Scientist: A leucine on one of the target's helices meets four side chains of our 70-residue minibinder. The target is a polyketide cyclase/dehydrase from Prymnesiophyceae.

Target sequence: MGVHVRTDDVRATPARIWSACFTDMKWETWDPDVVELANVQGGLVDGGSFDFIMKEGPVKRVPCKLSNVNEAESLTFSGRAMGGLLTFKGTVELKPKEGTSTTITYTFELGGCVGGLAGNSKAVVGGVEQGLANMKSLSEA

Starting binder: FLEDVDVSDSFAREFAELFAAKAEELRRMILSGDYREEELERVRGEVEDGSITLVVIGAALVRKARRRRQ

Predicted starting complex, target first:
């Protein structure tokens, strides 16, 4: 059981990445596990909340809270489902590089009883890797 | 909270396979006696957590089947 961390360099500014991937709350444009967000409250801010509508998994609708939201720098998303049997936490961190490039670090952990077996599955690892790749593609387009 | 669980067939199948593999690992440890204490506790804990999860998945699938008869 562990935390999955993936890092890549993107030929786009932090502001461009932020606007391309996160500002419009269309999480499904880059996250392969998400159909759409529902019940969006507060928008992209600390304490903002929404429900993930998931493509797969034990729960179709998963409540989520945003924290550590610093525009064009970072965000954290986390939540629980199944009475706490399923937990998750993810972070996106943007660090500017020379020129117009940015290093993105995407961190994700699936926990609780579900996470004990599923947290290192191909599906979780693949979702993290594909999610980062999609953020890069959207930002460089 | 169990009423909120809506398990896809693909997730249920994948999780069941993960559980079966871990349960088999525990079985081999028990039958052979060949394990370190910390490994046995880790595998036992994963099987325990997986069994709890699998019961919840099973309950969700039963509820789904019952709704389809309506």
């Amino acid at each position: 059981m562990g935390v999955h961390v993936r890092t890549d360099d993107v030929r786009a500014t932090p502001a461009r990445i932020w606007s391309a991937c996160f500002t419009d709350m269309k999480w499904e444009t880059w996250d392969p596990d998400v159909v759409e967000l529902a019940n969006v409250q507060g928008g992209l801010v600390d304490g903002g909340s929404f429900d993930f509508i998931m493509k797969e998994g034990p729960v179709k609708r998963v409540p989520c809270k945003l924290s550590n939201v610093n525009e064009a720098e970072s965000l954290t998303f986390s939540g629980r489902a199944m009475g706490g049997l399923l937990t998750f936490k993810g972070t996106v961190e943007l660090k500017p590089k020379e020129g117009t490039s940015t290093t993105i670090t995407y961190t994700f952990e699936l926990g609780g009883c579900v996470g004990g077996l599923a947290g290192n599955s191909k599906a979780v690892v693949g979702g993290v890797e594909q999610g980062l790749a999609n953020m890069k593609s959207l930002s460089e387009a | 909270f169990l009423e909120d669980v809506d398990v896809s067939d693909s997730f249920a199948r994948e999780f069941a396979e993960l559980f079966a593999a871990k349960a088999e690992e525990l079985r081999r440890m028990i039958l052979s006696g060949d394990y370190r204490e910390e490994e046995l506790e880790r595998v036992r804990g994963e099987v325990e957590d997986g069994s709890i999860t699998l019961v919840v998945i099973g309950a969700a699938l039963v509820r789904k089947a019952r709704r389809r008869r309506q």

Colleague: That is target L117, contacted by F15, L18, F19 and K22 on the binder's first helix. The second helix lies against target M82, L85, C113 and V114, and the binder's opening loop reaches the target loops around P58 and M82. Every structure and effect here is a computer prediction, with no binding measurements behind it.

Scientist: Each step builds on the current lead. What happens with F to W at position 19, E to I at position 46 and T to W at position 53?

Colleague: Binder F19 touches target L117, E46 grazes G116 and L117, and T53 meets V114. The predicted effect is negative. The variant cannot be placed reliably, perhaps because two tryptophans crowd the target helix.

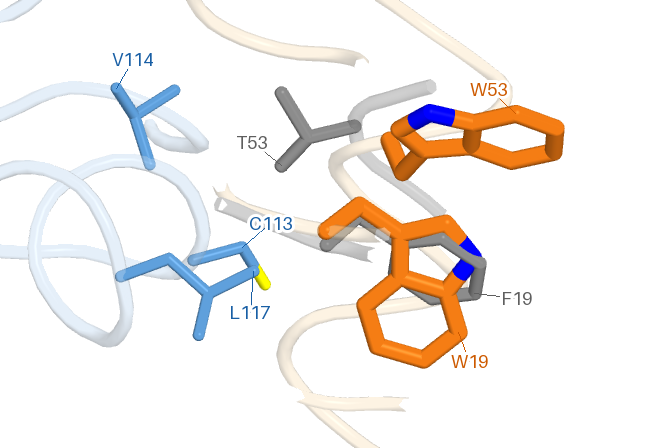
Tryptophans at binder positions 19 and 53, overlaid on the earlier pose near C113, V114 and L117, with old side chains gray, new ones orange and target residues blue. These views use one predicted model apiece and draw its polar contacts as dashes; only those that persist from model to model count as bonds in the text.

Scientist: What about F to Y at position 11, E to W at position 14 and E to L at position 46?

Colleague: F11 rests on target G57 and P58, E14 skims S121 and A123, and E46 brushes G116 and L117. This is a poorer predicted binder, with no dependable pose to show which edit is responsible.

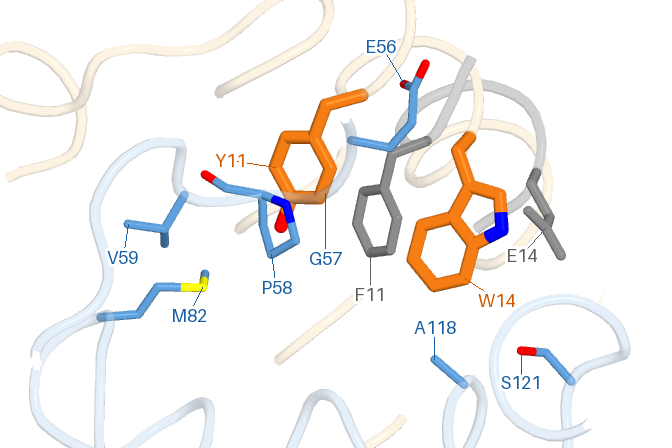
Binder Y11 and W14 overlaid on the earlier pose, near target G57, P58, A118 and S121.

Scientist: And E to R at position 14 with V to E at position 56?

Colleague: E14 is at the rim by target S121, while V56 touches M82. The pair is expected to hurt. Placement is uncertain, though a charge beside a greasy methionine could be costly.

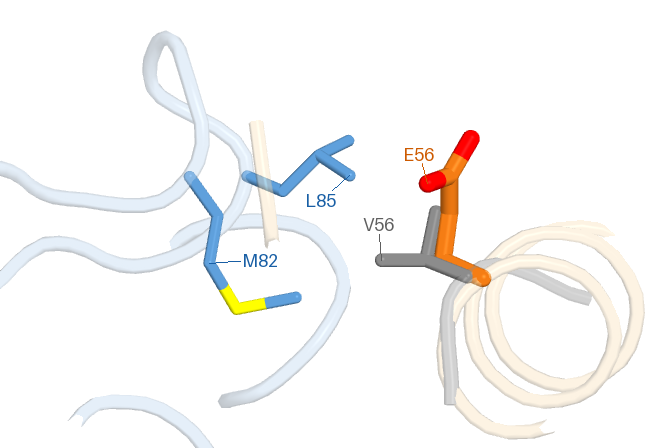
Binder E56 overlaid on the earlier pose, beside target M82 and L85.

Scientist: Suppose we take D to M at position 6 and K to R at position 22.

Colleague: D6 shares a backbone hydrogen bond with target P58 and touches K60; K22 lies against L117. These edits are expected to reduce affinity. No trustworthy contacts emerge to explain why.

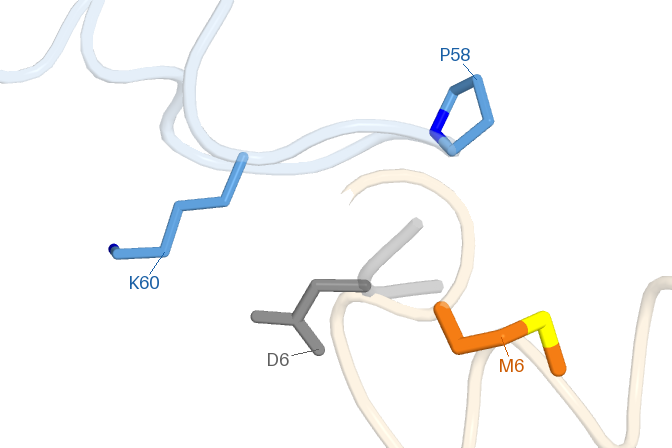
D to M at binder position 6, with target P58 and K60.

Scientist: How about F to L at position 11 and F to A at position 15?

Colleague: F11 covers target G57 and P58, and F15 covers L117 and A118. The result is a poorer predicted binder with no settled pose. Losing both rings probably removes too much nonpolar surface.

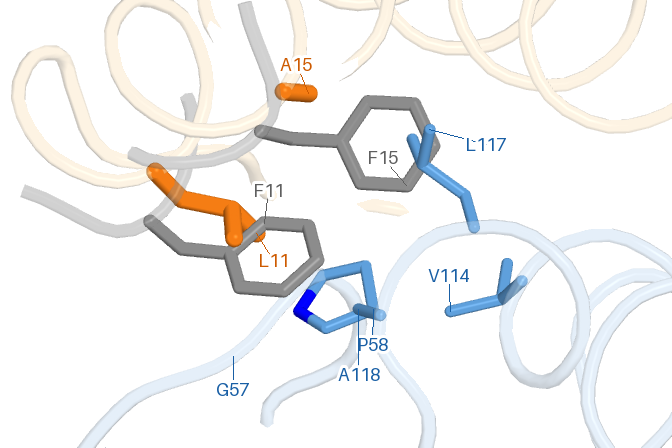
Binder L11 and A15, with target G57, P58, V114, L117 and A118.

Scientist: What does E to K at position 46 do alone?

Colleague: The glutamate only grazes target G116 and L117. Reversing its charge is expected to hurt here, and the pose is too uncertain to give a reason. The starting design remains the current lead.

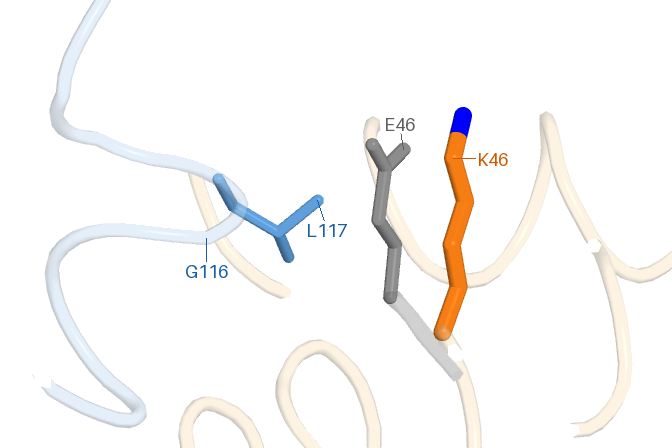
Binder K46 overlaid on the earlier pose, by target G116 and L117.

Scientist: The next step has D to E at position 6 and T to V at position 53.

Colleague: D6 contacts target P58 and K60, and T53 touches V114. The predicted effect is positive, and both edits enter the current lead. E6 keeps the backbone bond to P58 but leaves K60, while V53 reaches C113 as well as V114. Replacing threonine's hydroxyl with a methyl plausibly suits that nonpolar patch, though neither edit is isolated.

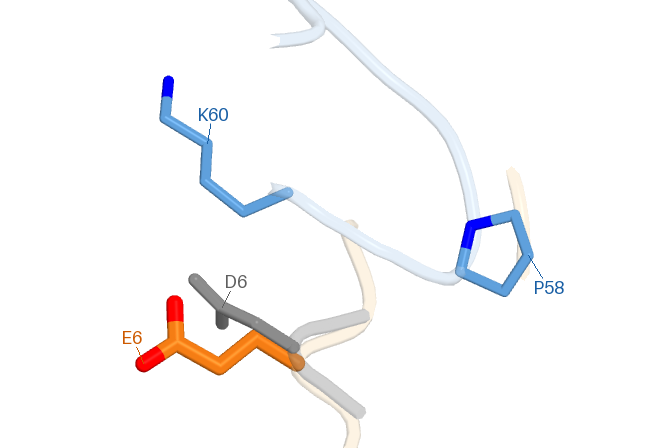
D to E at binder position 6, with target P58 and K60.

Scientist: Then F to Y at position 15, E to K at position 46 and I to F at position 57?

Colleague: F15 now sits against target V114, L117 and A118, E46 skims G116 and L117, and I57 has no consistent contact. This is a much poorer predicted binder, lacking a reliable pose. A hydroxyl among F15's nonpolar neighbours is one possible cause.

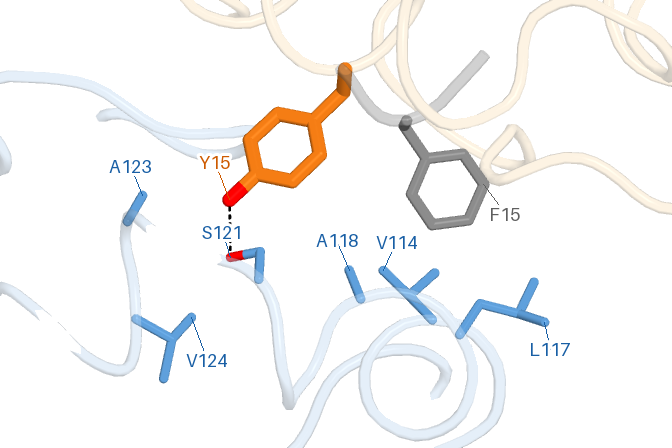
F to Y at binder position 15, near target V114, L117 and A118.

Scientist: And V to F at position 7?

Colleague: That loop valine touches target P58. The predicted effect is neutral, so V7 stays. F7 meets P58 and M82, and binder F1 gains contact with M82 while V56 loses it, suggesting an even trade.

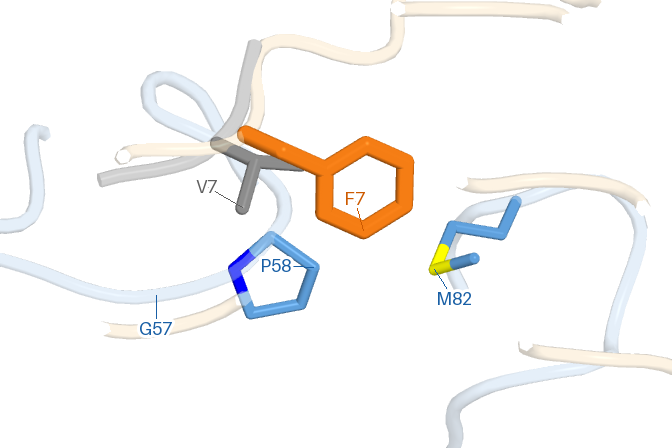
V to F at binder position 7, with target G57, P58 and M82.

Scientist: What of L to M at position 18 with E to K at position 46?

Colleague: L18 lies on target L117 and A118, with E46 at the edge of G116 and L117. The pair is expected to reduce affinity sharply. No credible pose is available to explain the drop.

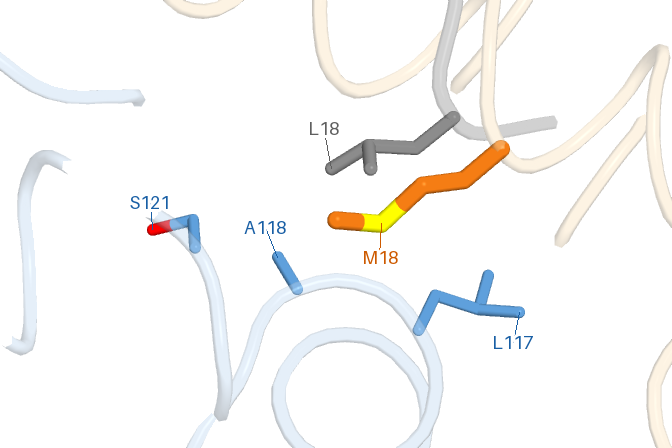
L to M at binder position 18, with target L117, A118 and S121.

Scientist: Consider F to I at position 19 and E to D at position 46.

Colleague: F19 leans on target L117, which E46 brushes along with G116. The predicted effect is strongly negative. The binder's placement is unresolved; isoleucine may be a poor substitute for the ring against L117.

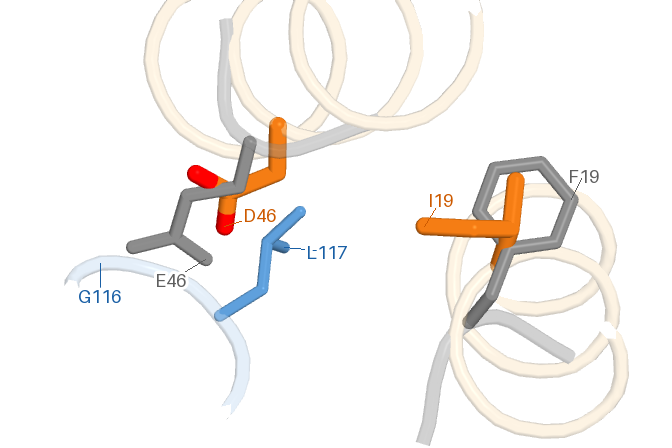
Binder I19 and D46, with target G116 and L117.

Scientist: And K to R at position 22 with E to D at position 46?

Colleague: K22 touches target L117, and E46 again skims G116 and L117. Predicted binding is essentially unchanged, and neither edit is kept. R22 retains L117, D46 settles against G116 and L117, and binder V56 gains target L85. Since both edits are tolerated together, M6 and I19 become the likelier culprits in the earlier pairs.

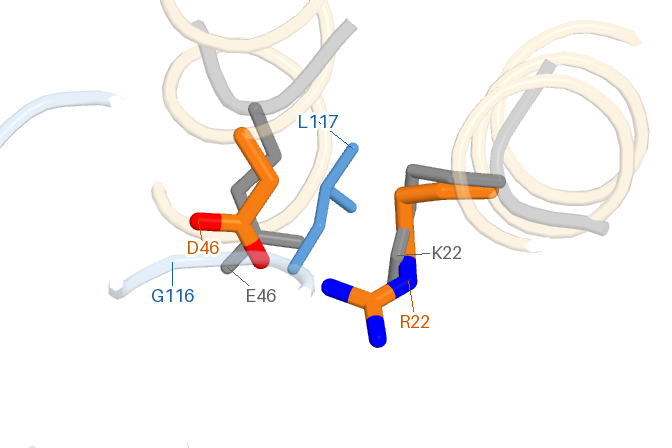
Binder R22 and D46, with target G116 and L117.

Scientist: What follows from L to M at position 18 and A to I at position 59?

Colleague: L18 contacts target L117 and A118; A59, on the second helix, has no lasting target partner. This step is expected to help and becomes the current lead. M18 keeps the same partners, I59 gains none, and binder S10 loses its hydrogen bond to target E56. The contacts don't explain the gain, but M18 is evidently acceptable in some combinations.

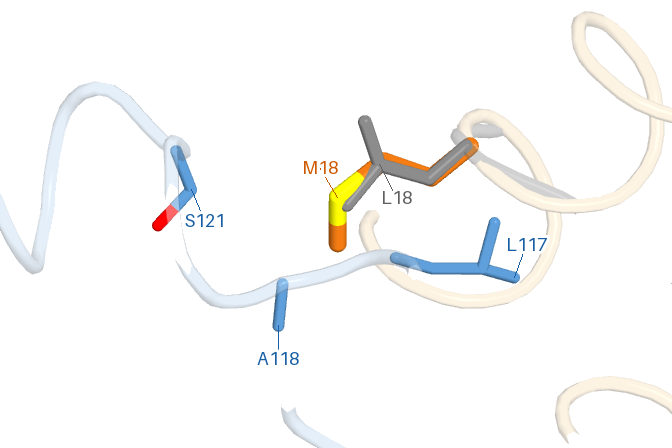
L to M at binder position 18, beside target L117, A118 and S121.

Scientist: How about E to Q at position 6 and I to W at position 52?

Colleague: E6 makes the backbone bond to target P58, and I52 rests on L85, in a target strand. The edits are expected to hurt badly. Q6 keeps the bond and adds K60, whereas W52 hardly reaches L85, which suggests the bulky ring fits poorly.

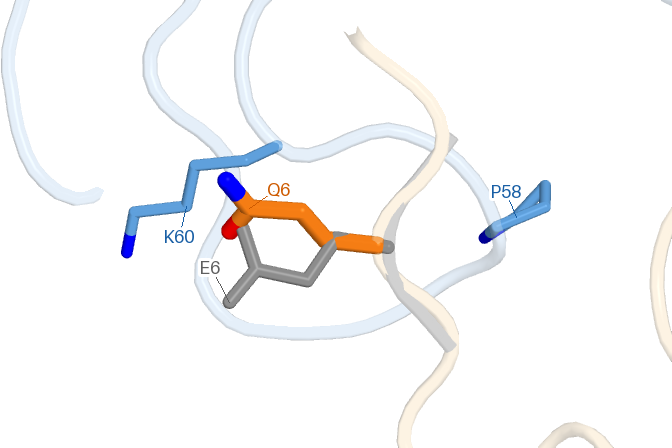
E to Q at binder position 6, with target P58 and K60.

Scientist: Now E to K at position 46, S to A at position 51 and I to F at position 57?

Colleague: E46 grazes target G116 and L117, and the other two make no stable target contact. The combination is expected to enhance affinity, so all three join the current lead. K46 lies against G116 and F57 reaches P58. A51 still has no steady partner, but alanine may stabilize the helix. K46 and F57 also appear in poorer variants, so context seems to matter, and no edit earns sole credit.

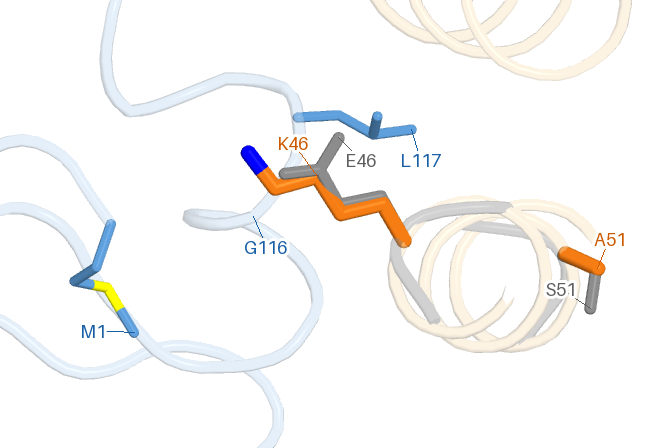
Binder K46 and A51, with target M1, G116 and L117.

Scientist: And F to Y at position 11, by itself?

Colleague: F11 covers target G57 and P58. The variant is a better predicted binder and becomes the current lead. Y11 keeps both partners, so the contacts don't reveal why; this loop may accommodate a more polar ring. The earlier loss with Y11 may reflect its companion edits or the different background.

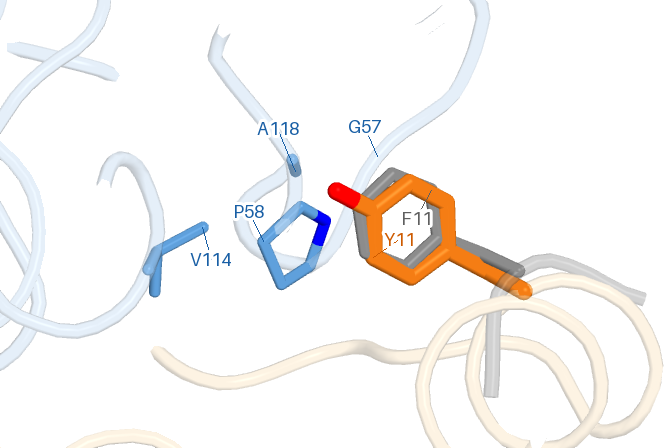
F to Y at binder position 11, with target G57, P58, V114 and A118.

Scientist: Which design comes out best overall?

Colleague: That one, a far better predicted binder than the start, with a confidently modelled interface. It carries E6, Y11, M18, K46, A51, V53, F57 and I59.

Final binder: FLEDVEVSDSYAREFAEMFAAKAEELRRMILSGDYREEELERVRGKVEDGAIVLVVFGIALVRKARRRRQ

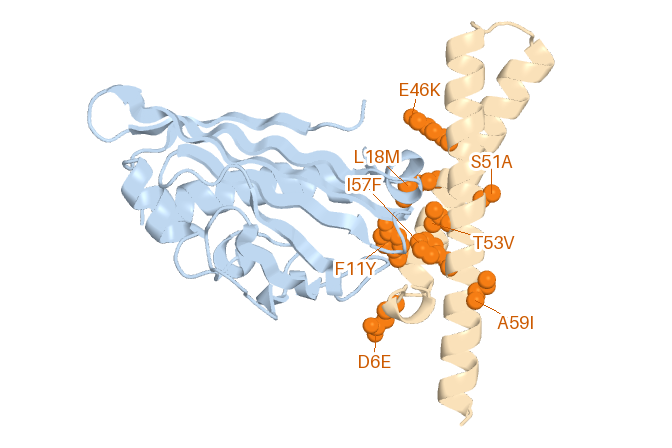
The whole final complex, with the target pale blue, the binder pale orange and side chains that differ from the start as orange spheres.

Scientist: So what does this target want from a binder?

Colleague: The predictions favor nonpolar cover around target L117: binder F15 and F19, methionine or leucine at 18, and a long lysine or arginine at 22. At target P58, they favor a backbone hydrogen bond from position 6 and a ring at 11, preferably tyrosine, with V7 and F57 alongside. Branched aliphatic side chains suit the second helix, with I52 on target L85 and V53 on C113 and V114, while binder F1, V5 and F57 cover M82.

They lean against shrinking the first helix's rings, tyrosine at 15, tryptophan at 19, 52 or 53, and glutamate at 56, though each warning comes from combined edits. Lysine at 46 is favored only in the design that also carries A51 and F57, so judge it with its surroundings.